Side-chain edits in a minibinder directed at a Streptomyces M23 peptidase

The target was a protein annotated as peptidase M23 from an unclassified Streptomyces, possibly a single domain of it.

Target sequence: MTITKRATTRAGVLMATAAMALGGLATHAEARSANISSWNSKSDCNADSPYTFCLYYSPNAKNAPFRSKATKIGDLGTKKFTGSKPGGGQKVRNNAASAQNGTGCNVGIWYSPQYRGDSNWLAPLKGGNLTSWMRNNEASIAISDHTRCPGIGH

The site spanned strands, loops and a short helical stretch, and presented aromatic, aliphatic and charged side chains alongside exposed backbone. The binder was an 84-residue design with four helices.

Starting binder: ESKELRNLKKLLKKTQAAYKKNGRAFVNRQMAEPAPGATSSDPDALHAEAAANLTKEEEDALEKRFKEFLEDLKKRIAELEAKQ

Backbone model:
């Protein structure tokens, strides 16, 4: 069994089948999980940066960034993208398309506040585009067990 | 050498030391992903619970991914060294 077994089982419960317009669907709703790691973290969110994680208004780490030194953020609605590029000044919650992990630990990104619901995962020092079901729906983010992470604070 | 290169070397050294000291327990706590539907509001507790509930097969897969991460890190370091 792998971590994908848990994610595959959750994602495979036919959440996409609105054809279960019967009450039975309510008993099978499970959160989805996906590893979105696609490239080595770059720009100012890599191993040279002081940031733990970064979220971006557009795919591929483009346009307005939100760069953080926090180990966890339970409600991204308190955070704003910065700068003058598209997305700048807007709330981060439900408004990011990509992310980068600047640490040596996994980072999780969740649909609901307080680390609940669907999730996307970034391996150490990787960046990626949020999945279609997380893009513009993200509400919380955190490093894995940050008390034991060797890469926090670089 | 660049700050990025220094930081990657430091990360490699610290990560290898943690693995030497704690083995799979270190890997499990760092890499286990909380199951969908986990209820804790503390991400450190979520990861501890995920690590405590791993099957043998899941532990083996995490260790493989961890070793792949170490190899990727070494390759990244070598690439940066070659550019200097």

All structures and outcomes were computed, and no affinity measurement supported them. Each mutant was built on, and compared with, the best design so far, called the incumbent. Edits always refer to the binder.

The first mutant carried Q30M in helix 2. Q30 lay against target C105 and hydrogen-bonded to the backbone of target R148, while its own backbone bonded to target S144. With Q30M in place, predicted binding fell. Methionine only grazed target G104, N106, P124 and S144. Its side chain cannot replace an amide's hydrogen bonding, which probably left this segment poorly anchored.

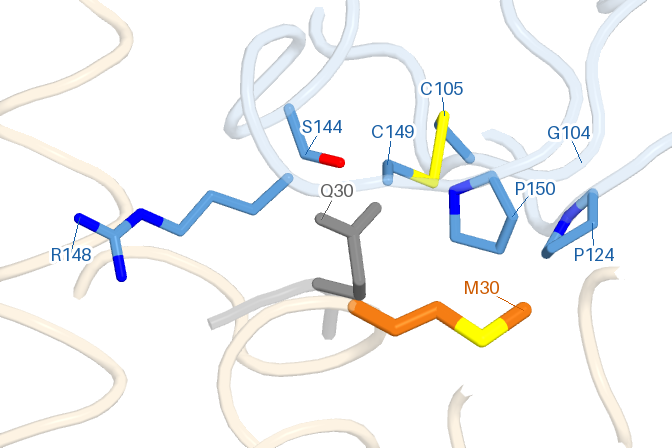
Q30M near target C105, S144 and R148, with the old side chain gray, the new one orange and target residues blue. The close-ups each come from a single predicted structure, whose polar contacts are dashed; some don't hold up in repeat predictions, and the text doesn't count them.

R29D altered the preceding residue, which formed a salt bridge with target D145 and also lay against the like-charged target R148. The computed call on R29D was worse. Aspartate kept only a faint contact with target S144, and the backbone bond from binder Q30 to that serine disappeared, although binder L46 reached target W110. A short acid was probably ill suited to the neighborhood of D145.

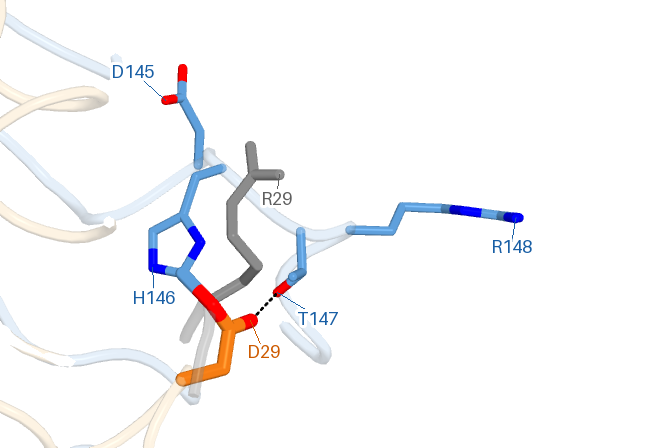
R29D with target D145, H146, T147 and R148.

H47F replaced a helix 3 histidine that rested on target W121 and S144. Once H47F was made, the predicted interaction was strengthened, and this mutant became the incumbent. Phenylalanine retained both contacts and added target W110 and I143, even as binder R29 lost its salt bridge. The larger, nonpolar ring likely covered this hydrophobic patch more fully.

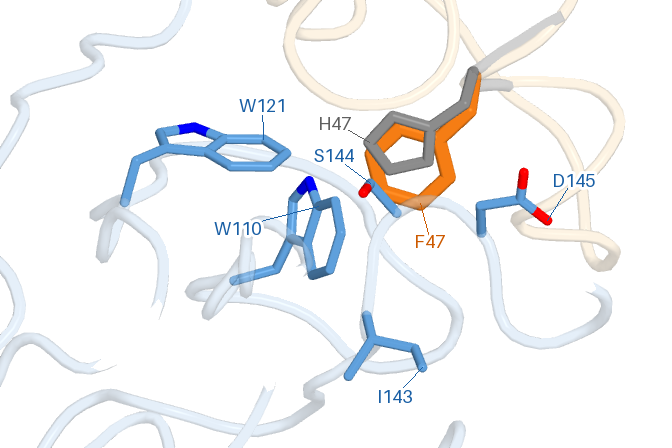
H47F with target W110, W121, I143, S144 and D145.

The next mutant carried Q30T. In the incumbent, Q30 had just its backbone hydrogen bond to target S144. With Q30T in place, predicted binding rose, and the edit was kept. Threonine preserved that bond, touched target C105 and R148, and paired backbone to backbone with target N106; the R29 salt bridge also returned. A compact polar residue may have let the two main chains approach in a way that the longer glutamine and methionine did not.

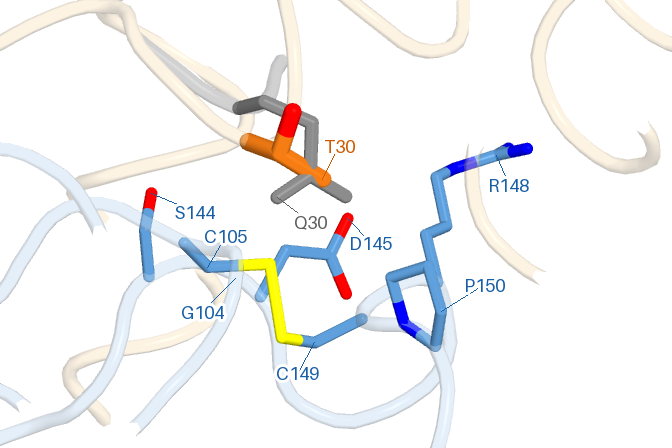
Q30T with target C105, S144, R148 and neighboring residues.

P34E changed a proline that lay against target W121 from the loop following helix 2. The modelled call on P34E was worse. Glutamate hardly reached the tryptophan, and binder P36 and T39 lost their contacts with target A31 and R116, despite new hydrogen bonds from binder E33 and A38. Proline probably supplied both a nonpolar face for the indole and rigidity for the loop.

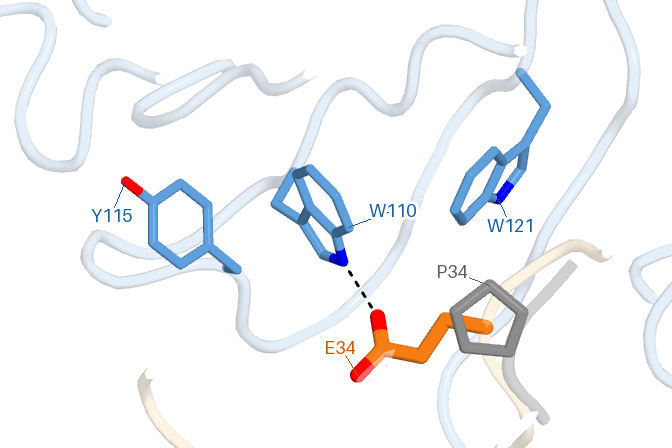
P34E with target W110, Y115 and W121.

T55D lay in the loop before helix 4, where threonine had no persistent contact with the target. Once T55D was made, the computed interaction was weakened. Aspartate had no persistent contact either, so the interface offered no explanation.

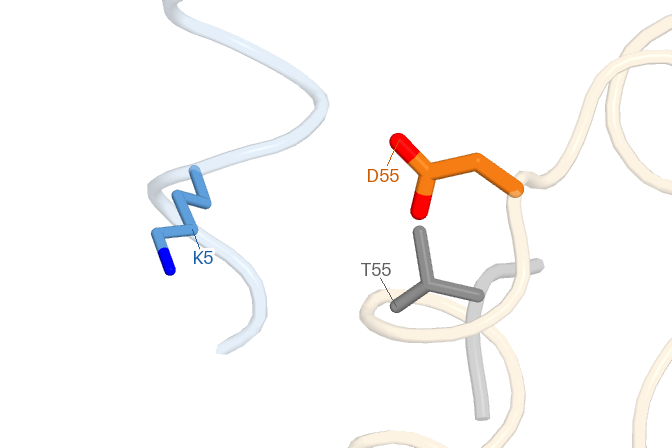
T55D with target K5.

F69L changed a helix 4 phenylalanine that covered target P124 and L125. With F69L in place, predicted binding fell. Leucine still met P124 but no longer L125, suggesting that the ring's reach was needed to span both.

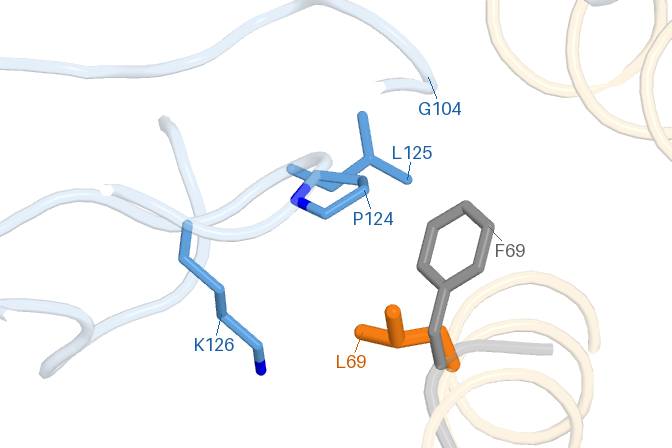
F69L with target G104, P124, L125 and K126.

E33W replaced a loop glutamate that lay along target W121. The computed call on E33W was worse. Tryptophan touched the same residue and gained no other partner. The contacts left the loss unexplained, though the bulky ring may have fitted the loop poorly.

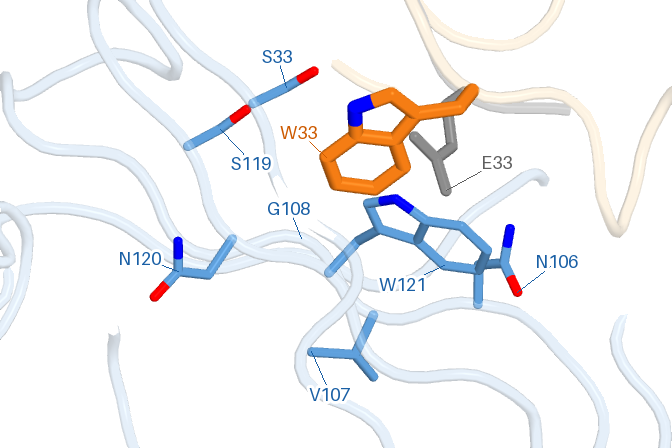
E33W with target S33, N106, W121 and nearby residues.

L11I and R29M were introduced together. L11, in helix 1, touched target G104, L125 and P150, while R29 bridged to target D145 and lay against R148. Once both edits were made, the predicted interaction was undermined. Isoleucine exchanged G104 for target G151, and methionine touched D145 without pairing with its charge. Losing the salt bridge was a plausible cause, but the two effects could not be separated.

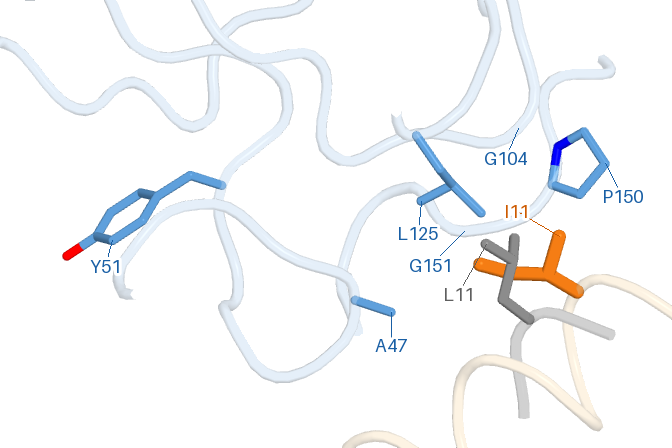
L11I with target G104, L125, P150, G151 and nearby residues.

F47H restored the original histidine where phenylalanine now contacted target W121 and the stretch from A142 to D145. With F47H in place, modelled binding dropped. Histidine reached only W121 and S144, supporting the inference that broad nonpolar coverage mattered here.

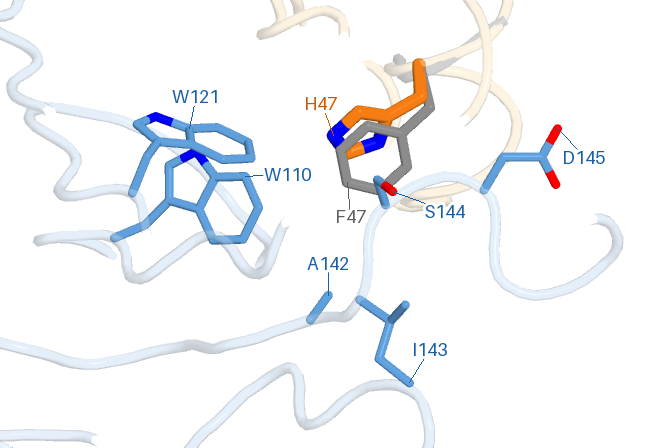
F47H with target W110, W121 and A142 to D145.

E33V and P34D together replaced adjacent loop residues that both rested on target W121. The predicted call on the pair was far worse. Valine stayed on W121, but aspartate left it and merely brushed target S33. Binder T39 lost target R116, while binder F47 gained target W110. The pattern resembled P34E and again suggested that an acid substituted poorly for proline, although valine's share of the loss was unknown.

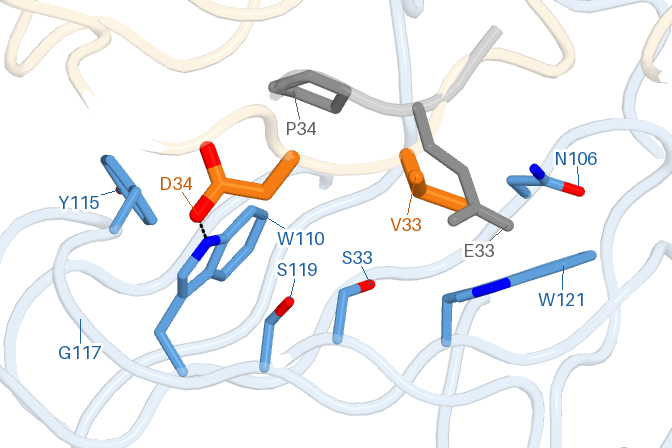
E33V and P34D with target S33, W110, Y115, W121 and nearby residues.

K3I changed a lysine at the start of helix 1 that touched target D48 and hydrogen-bonded to its backbone. Once K3I was made, the computed interaction was weakened. Isoleucine remained against D48 without the hydrogen bond, and was probably a poorer neighbor for an acidic residue.

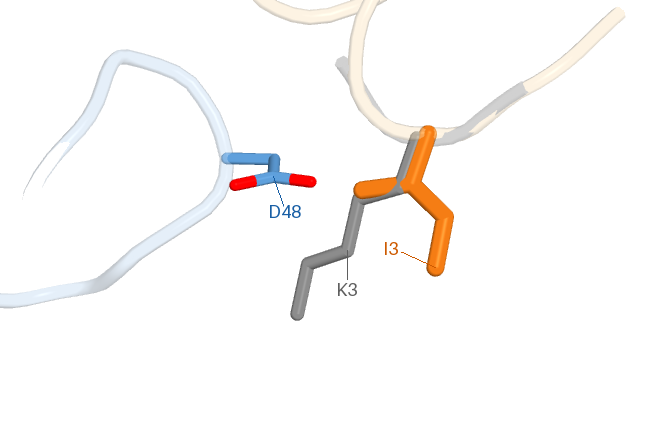
K3I with target D48, the old binder laid onto the new pose.

K14L, further along helix 1, replaced a lysine in glancing contact with target P150 and H154. With K14L in place, predicted binding declined. Leucine was equally peripheral, skimming target P150 and G151. It apparently found little to bury against, but such faint contacts did not explain the decline.

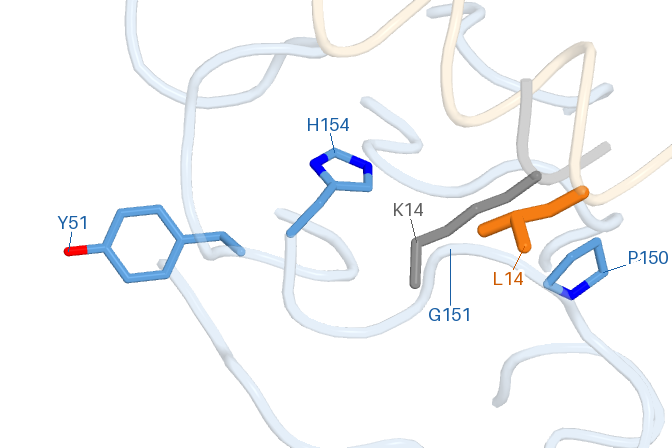
K14L with target Y51, P150, G151 and H154.

M31Q and A32V were combined at the end of helix 2. The M31 backbone hydrogen-bonded to target N106, and A32 scarcely reached target S144. The computed call on the pair was better, and both edits entered the incumbent. Glutamine kept the N106 bond and added one to the backbone of target G104, while the valine backbone also bonded to N106. Binder E33 gained a hydrogen bond to target S33 and binder F69 reached G104, although binder K3 no longer rested on target D48. The extended hydrogen bonding probably helped, but neither edit could be credited alone.

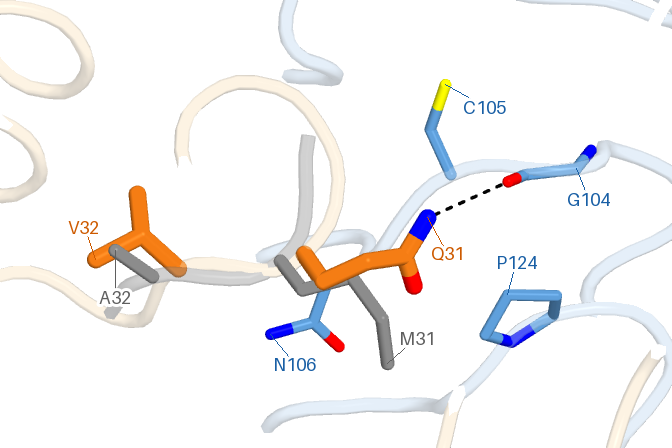
M31Q and A32V with target G104, C105, N106 and P124.

S41D altered a serine in the loop before helix 3 that lightly touched target Q114 and Y115. Once S41D was made, the predicted interaction stayed about level, and the incumbent was retained. Aspartate formed a salt bridge with target R116, and binder R76 met target N40. The new ion pair may only have repaid the cost of stripping water from its charges.

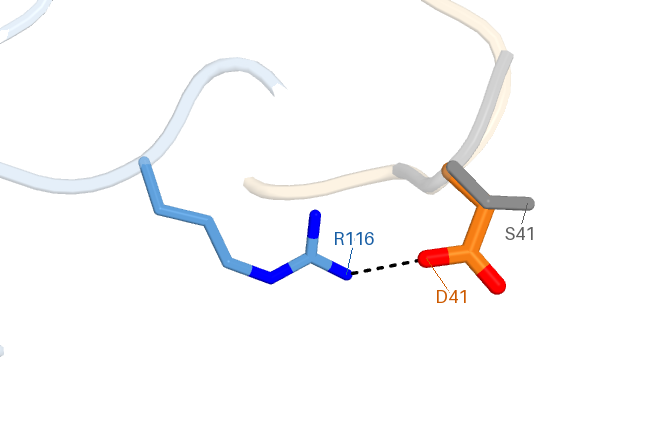
S41D with target R116.

F47L replaced the phenylalanine lying on target W121, A142, I143 and S144. With F47L in place, predicted binding fell steeply. Leucine kept only W121 and S144. Binder E33 and P36 lost target S33 and A31, although binder T39 gained a hydrogen bond to target R116. Leucine and histidine both missed A142 and I143, so the position appeared to need phenylalanine's size and shape as well as its hydrophobicity.

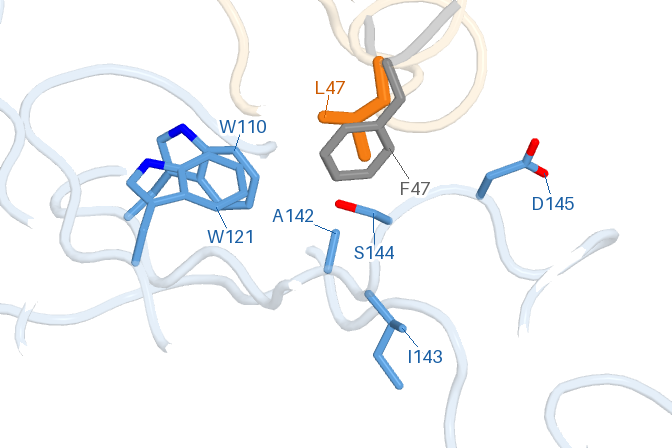
F47L with target W110, W121 and A142 to D145.

The best design overall carried Q30T, M31Q, A32V and H47F. It was predicted to bind far better than the starting design, with a confidently modelled interface.

Final binder: ESKELRNLKKLLKKTQAAYKKNGRAFVNRTQVEPAPGATSSDPDALFAEAAANLTKEEEDALEKRFKEFLEDLKKRIAELEAKQ

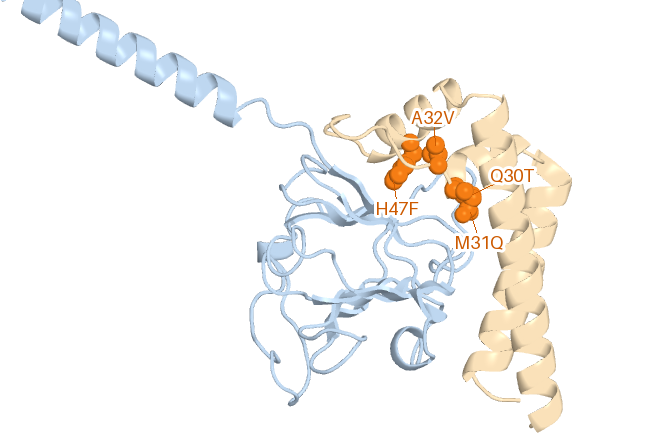
The final complex, with the target pale blue, the binder pale orange and side chains differing from the start shown as orange spheres.

The predictions favored a binder that covered the target's nonpolar patches and hydrogen-bonded along the backbone between them. Phenylalanine at binder position 47 best covered target W121 and A142 to S144, with binder P34 and E33 also flanking W121. A second phenylalanine, at position 69, spanned target P124 and L125. Between these, the preferred segment had a small polar threonine at 30 and the glutamine and valine pair at 31 and 32, engaging target G104 to N106. Arginine at 29 and lysine at 3 and 14 fared better than the replacements tried. Salt bridges from binder D42 to target K72 and binder D72 to target K126 were present in both the starting and final models, but were not tested.

The predictions disfavored leucine in place of either phenylalanine, histidine at 47, acids at 29, 34 or 55, methionine at 30, tryptophan at 33, and the hydrophobic replacements tried for the helix 1 lysines. An extra salt bridge to target R116 brought no predicted gain.